Side-chain changes in a minibinder against phosphoheptose isomerase

An arginine stood at the edge of the binding site on bacterial phosphoheptose isomerase, presenting a positive charge beside a helical surface rich in leucine and isoleucine. Against this surface lay a minibinder of 69 residues. No binding measurements enter this account; every structure and outcome was computed.

Target sequence: MHDGIELRRQCIDTLSEPLLKASEMMVACLQKGGKVLACGNGGSAADAQHFAAELVNRFEMNRRGLAAVAMTHDASVITSIANDFSFDRIFSRQVEALGRPEDLLLAISTSGNSENVVAAAKAAAAIGMQTIALTGKDGGLLGQVETVQVLLNIDHPSTPRIQEMHITCLHILCSLVDETMFGDDA

Starting binder sequence: RSREFMMMIILRTAYGLSLELVDELIEELEEALDGGDEEVKQELKESRALKEEVEEAFDRAISILEAAR

The binder's first helix supplied most of the starting interface. Its Met6, Ile9 and Ile10 gathered around the target's Leu176, while its Leu21 and Val22 met the target's Ile5 farther along. From the second helix, Glu53 paired with that edge arginine, the target's Arg9. Each mutant was made from the current lead, initially the starting design, and compared with it.

Taken on its own, changing phenylalanine 5 to tyrosine appeared binding-neutral in the prediction. Phe5, early in the binder's first helix, rested against the target's Glu179. Tyrosine kept that contact and added a hydrogen bond to it, but the binder's Arg1 lost its salt bridge to the target's Asp184. Gain and loss may have cancelled, and phenylalanine stayed.

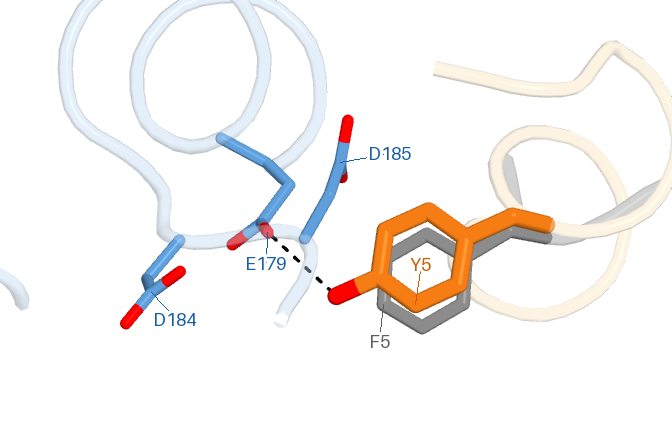
Phenylalanine 5 to tyrosine, with the old side chain gray, the new one orange, and the target's Glu179, Asp184 and Asp185 blue. These views use one predicted model apiece and draw its polar contacts as dashes; the text goes by what most predictions agree on, which may be fewer bonds.

The next change was leucine 50 to phenylalanine, and the binder's predicted hold on the target was looser. From the second helix, Leu50 had leaned on the target's His2 and Ile5. The mutant could not be placed reliably, so it is only an inference that a rigid ring fitted this spot less well than the smaller leucine. The change was dropped.

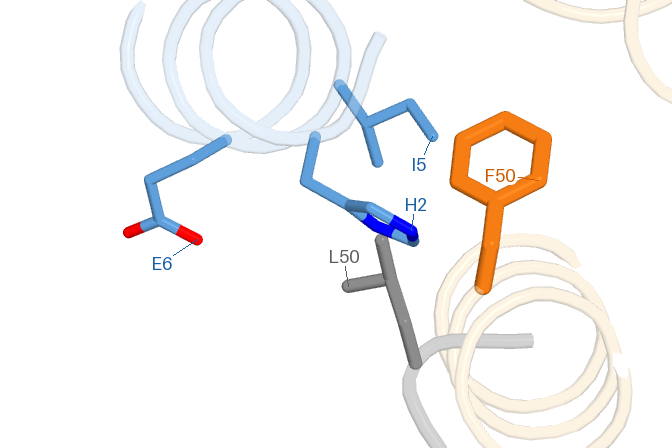
Leucine 50 to phenylalanine, near the target's His2, Ile5 and Glu6.

The isoleucine 10 to serine mutant's predicted affinity decreased. Ile10 lay at the heart of the first helix's binding face, among the target's Ser16, Leu19, Leu20, Ile172 and Leu176. No trustworthy arrangement emerged for the mutant, but a short, polar side chain would probably cover those hydrophobic residues poorly. Isoleucine was retained.

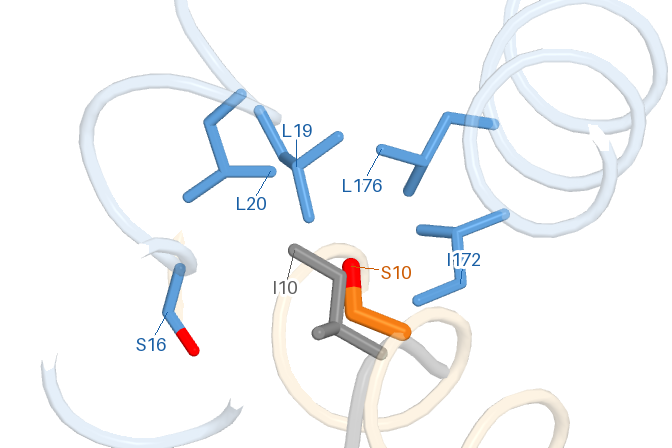
Isoleucine 10 to serine, among the target's Ser16, Leu19, Leu20, Ile172 and Leu176.

By itself, changing alanine 14 to phenylalanine appeared to favor binding strongly in the model. Alanine, one turn along from the binder's Ile10, had reached only the target's Ile12. The ring kept that contact and extended to the target's Cys11, Leu15, Leu19, Met165, Thr168 and Ile172. It seems to have filled a largely hydrophobic hollow between target helices, burying surface that a methyl group could not reach. Although the binder's Met7 lost touch with the target's Leu20, this mutant became the current lead.

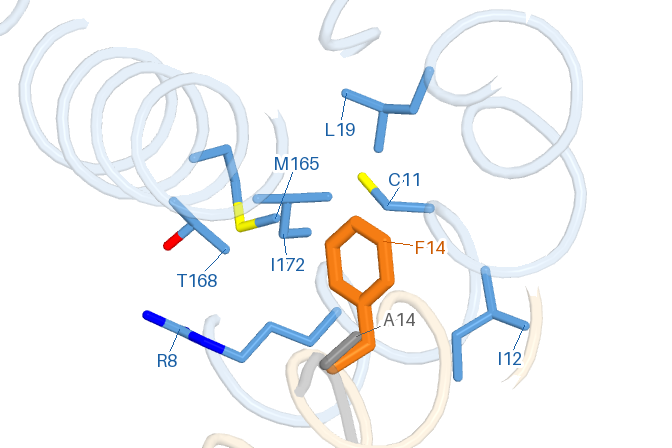
Alanine 14 to phenylalanine, with target residues including Cys11, Ile12, Leu19, Met165 and Ile172.

With the change of leucine 25 to methionine, the modelled hold was neither tighter nor looser. Leu25, late in the first helix, only grazed the target's Met1, and methionine settled against the target's His2 instead. Trading one peripheral contact for another probably buried little extra surface, and the current lead stood.

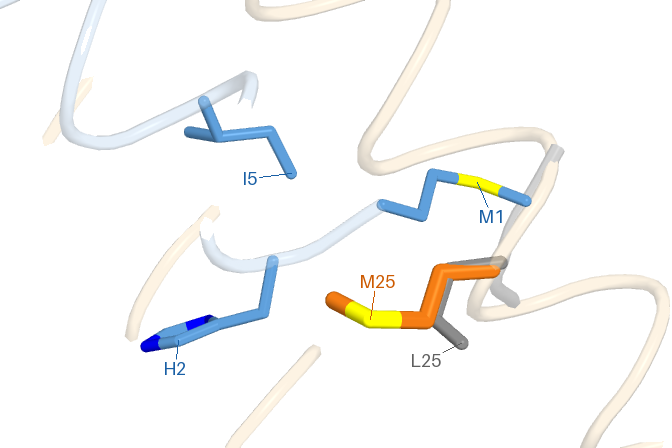
Leucine 25 to methionine, beside the target's Met1, His2 and Ile5.

Computed affinity fell for the arginine 1 to tyrosine mutant. In the current lead, Arg1 sat in the binder's opening loop against the target's Glu179, Gly183 and Asp184, with a salt bridge to Glu179 and a hydrogen bond to the Asp184 backbone. Tyrosine kept the backbone bond and reached the target's Asp185, but offered Glu179 a hydrogen bond in place of the salt bridge. The binder's Phe5 also came away from that glutamate. Losing a positive charge beside so acidic a stretch was a likely cause, and arginine stayed.

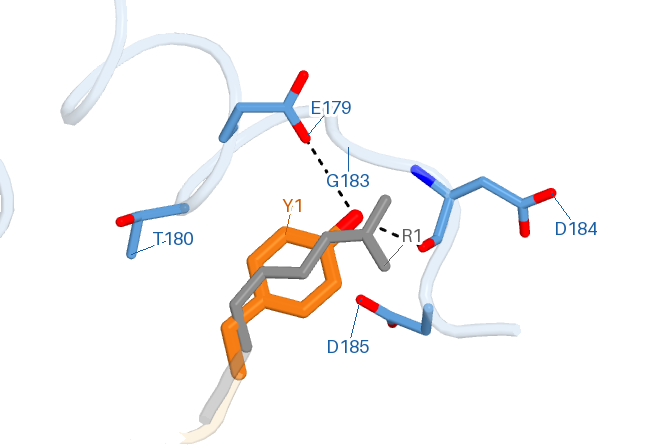
Arginine 1 to tyrosine, with the target's Glu179, Thr180, Gly183, Asp184 and Asp185.

Taken alone, changing alanine 57 to glutamate was predicted to favor binding. Ala57, on the second helix, had made no lasting contact with the target. Glutamate formed a salt bridge with the target's Arg9, which suggests that it had both the reach and the charge to use this edge of the site. Glu57 joined Phe14 in the current lead.

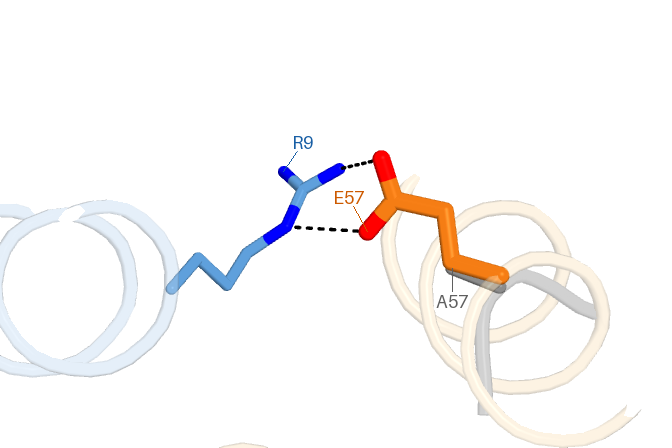
Alanine 57 to glutamate, with the target's Arg9.

Changing leucine 25 to phenylalanine left the predicted hold about where it was. The ring lay against the target's His2, whereas leucine had touched Met1. The binder's Ser47 and Leu50 also engaged His2, and its Arg1 gained a salt bridge to the target's Asp184, but its Leu21 and Glu24 let go of Met1. The contacts seemed to be redistributed without net benefit, and the change was not kept.

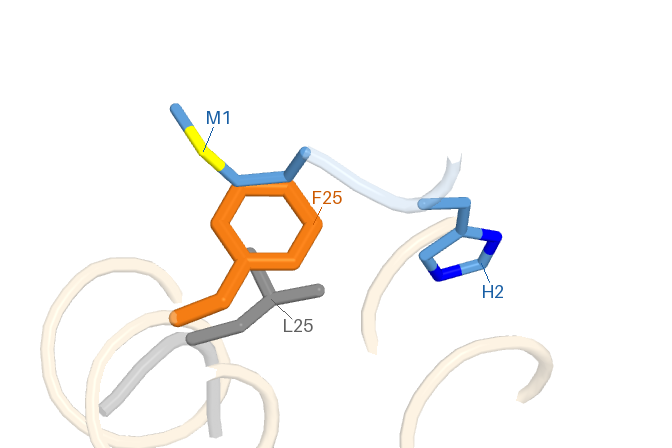
Leucine 25 to phenylalanine, beside the target's Met1 and His2.

The arginine 1 to lysine mutant's expected affinity was maintained. Arginine was by now paired with the target's Glu179 and Asp185, while lysine paired with the target's Asp184 and stayed against Gly183. Read alongside the tyrosine result, this suggested that a positive charge mattered more than the particular acidic partner. The current lead kept Arg1.

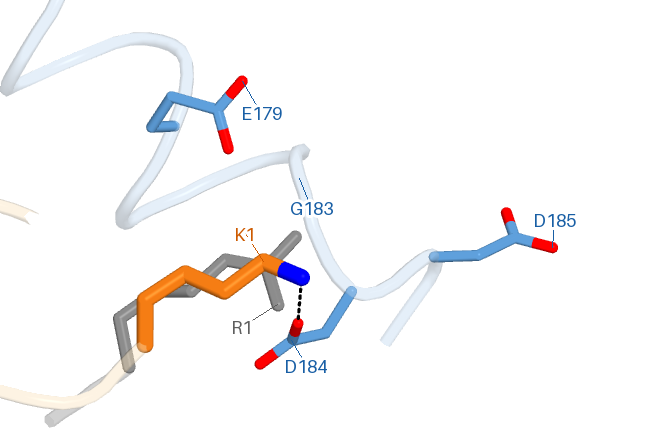
Arginine 1 to lysine, with the target's Glu179, Gly183, Asp184 and Asp185.

On its own, changing arginine 3 to lysine appeared neutral for modelled binding. At the start of the first helix, Arg3 formed a salt bridge with the target's Glu17 and lay against Leu20. Lysine held neither contact steadily. Exposed ion pairs often contribute little because water competes for both partners, which may explain the tolerance. Arginine remained.

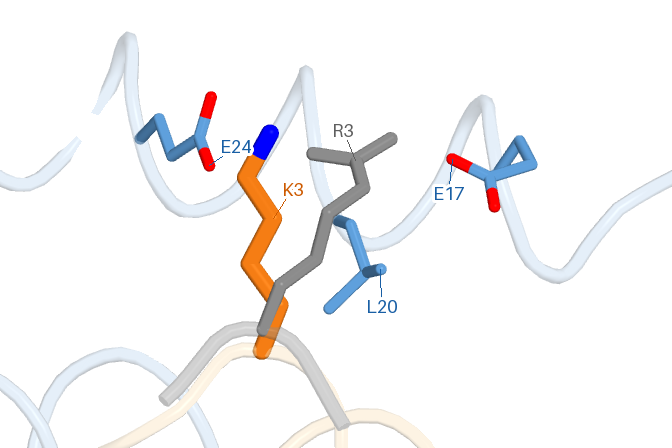
Arginine 3 to lysine, near the target's Glu17, Leu20 and Glu24.

The change of isoleucine 10 to valine made the computed hold neither tighter nor looser. Valine still touched the target's Ser16 and Leu176 but no longer reached Leu19, Leu20 or Ile172, and the binder's Arg1 gained contact with the target's Asp185. Given the serine result, hydrophobic character seemed more important here than full reach, at least with Phe14 now nearby. Ile10 stayed in the current lead.

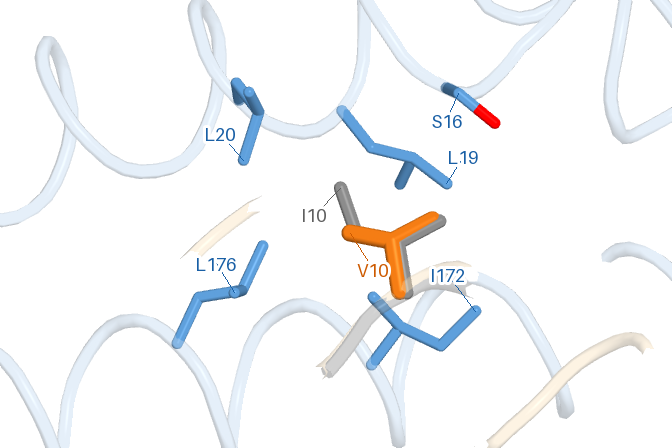
Isoleucine 10 to valine, among the target's Ser16, Leu19, Leu20, Ile172 and Leu176.

Predicted affinity was maintained in the glutamate 53 to arginine mutant. Reversing this charge on the second helix removed a salt bridge to the target's Arg9, and the new side chain found no steady partner. Elsewhere, the binder's Arg1 gained a hydrogen bond to the backbone of the target's Gly183. Perhaps the binder's Glu57 was enough to satisfy Arg9. The change was not carried forward.

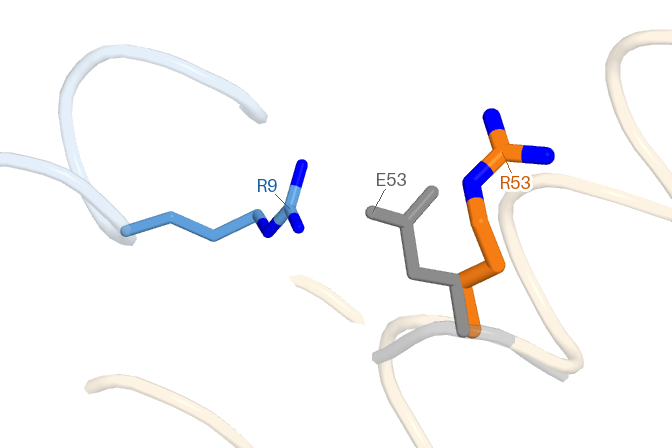
Glutamate 53 to arginine, with the target's Arg9.

Taken on its own, changing glutamate 57 to tryptophan appeared to disfavor binding strongly in the prediction. The salt bridge to the target's Arg9 disappeared, and tryptophan made no stable contact in return. The binder's Val54 also left Arg9, while its Leu11 and Phe14 picked up the target's Ile12 and Arg8, respectively. The lost charge probably explains part of the damage, and the wider shifts hint that the bulky ring disturbed how the binder sat. Glu57 was retained.

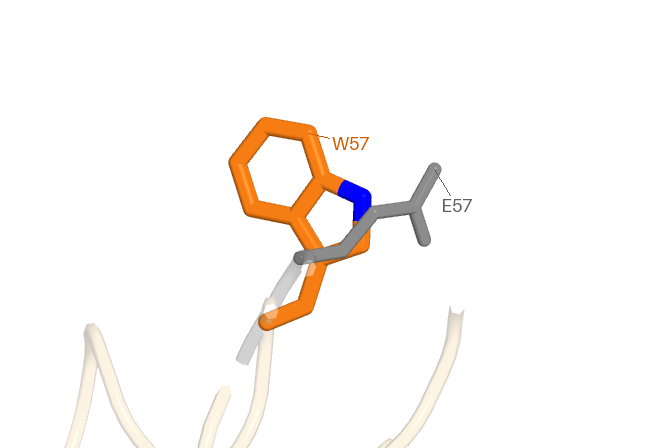
Glutamate 57 to tryptophan, with the old binder superimposed on the new pose and no target residue near enough to draw.

After the change of leucine 25 to valine, the modelled hold was much the same. The shorter side chain still met the target's Met1, although the binder's Leu21 and Glu24 lost that residue and its Leu50 gained the target's His2. As with methionine and phenylalanine, the position seemed indifferent to the shape of its hydrophobic occupant. Leucine stayed.

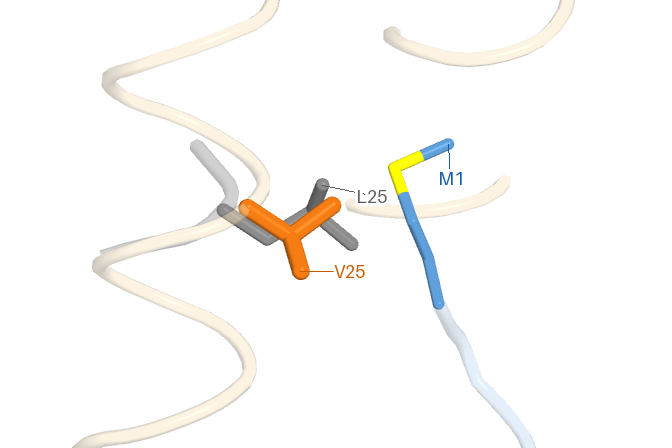
Leucine 25 to valine, beside the target's Met1.

The glutamate 28 to aspartate mutant's computed affinity held steady. Either side chain, far along the first helix, merely brushed the target's Met1, and the binder's Glu24 lost its contact there. Shortening a marginal side chain while keeping its charge presumably altered little that mattered. The current lead was unchanged.

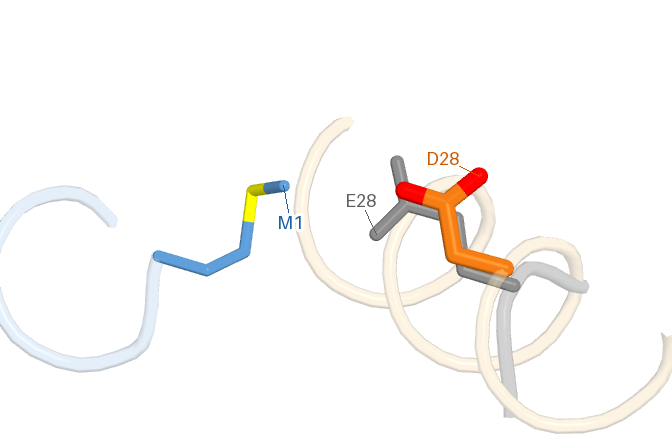
Glutamate 28 to aspartate, near the target's Met1.

By itself, changing serine 18 to isoleucine appeared to favor binding in the model. Ser18, midway along the first helix, had made only glancing contact with the target's Ile5, Arg8 and Arg9. Isoleucine fitted against both arginines. Arginine has a hydrocarbon stem beneath its charged tip, and covering those stems may have supplied the gain. The binder's Phe14 and Leu17 lost contact with the target's Thr168, but Ile18 entered the current lead.

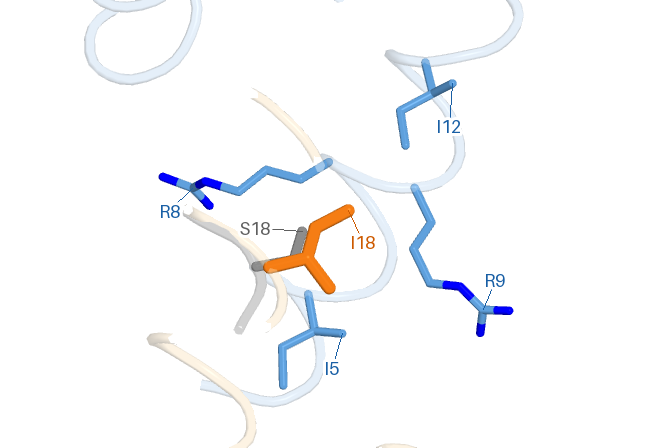
Serine 18 to isoleucine, with the target's Ile5, Arg8, Arg9 and Ile12.

Changing glutamate 24 to alanine neither tightened nor loosened the predicted hold. The binder's Glu24, on the first helix, had rested on the target's Met1, and alanine made no steady contact. The binder's Leu25 also lost Met1, and its Arg3 lost a salt bridge to the target's own Glu24. These outlying contacts apparently counted for little, and the change was not adopted.

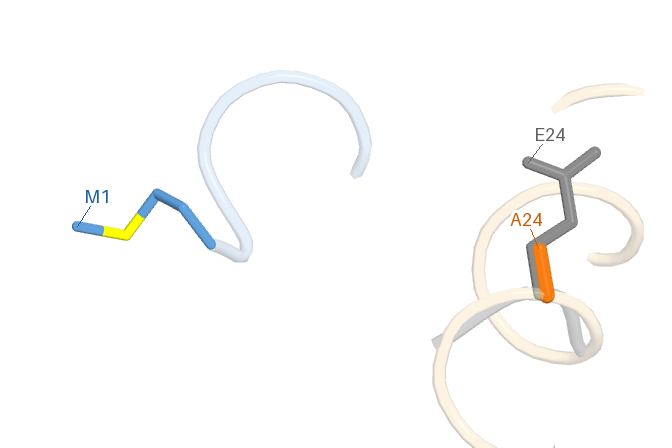
Glutamate 24 to alanine, beside the target's Met1.

The glutamate 27 to alanine mutant's expected affinity was maintained. Neither side chain at this first-helix position engaged the target consistently, which fits the lack of effect. The salt bridge between the binder's Arg3 and the target's Glu24 again disappeared without evident cost. Glutamate was kept.

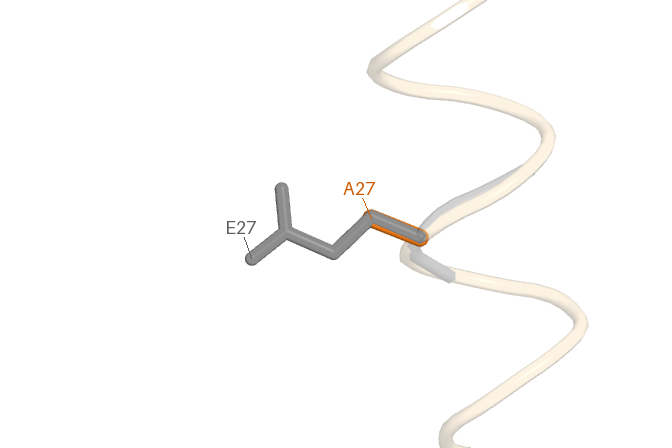
Glutamate 27 to alanine, with no target residue close enough to draw.

The best design overall combined alanine 14 to phenylalanine, serine 18 to isoleucine and alanine 57 to glutamate. It was predicted to bind far better than the starting design, and its interface was modelled with confidence.

Final binder sequence: RSREFMMMIILRTFYGLILELVDELIEELEEALDGGDEEVKQELKESRALKEEVEEEFDRAISILEAAR

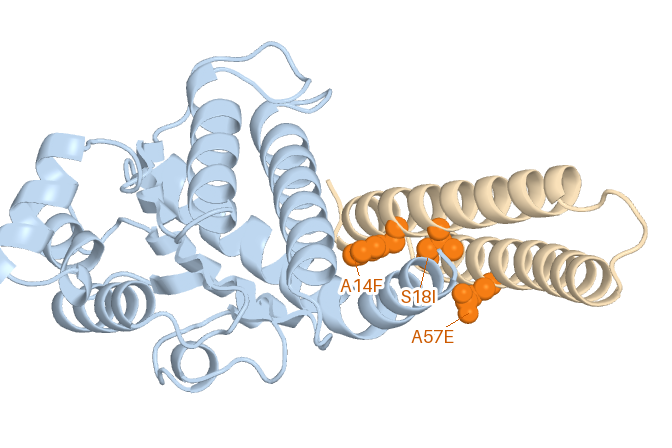
The whole final complex, with the target pale blue, the binder pale orange and the side chains that differ from the start as orange spheres.

Against this target, the predictions favored a continuous hydrophobic face on the binder's first helix. Position 14 gained greatly from a phenylalanine reaching among the target's Cys11, Ile12, Leu15, Leu19 and Ile172. Position 10 accepted isoleucine or valine beside the target's Leu176, and position 18 preferred isoleucine to serine against the target's Arg8 and Arg9. Around that face, they favored complementary charges: glutamate at binder position 57 for the target's Arg9, and arginine or lysine at position 1 for the target's acidic C-terminal end.

The changes tried at binder positions 3, 5, 24, 25, 27, 28 and 53 made little predicted difference, even where a salt bridge was lost. What the predictions argued against was a small polar residue at position 10, phenylalanine in place of leucine at position 50, and an aromatic ring in place of the charge at position 1 or, above all, at position 57.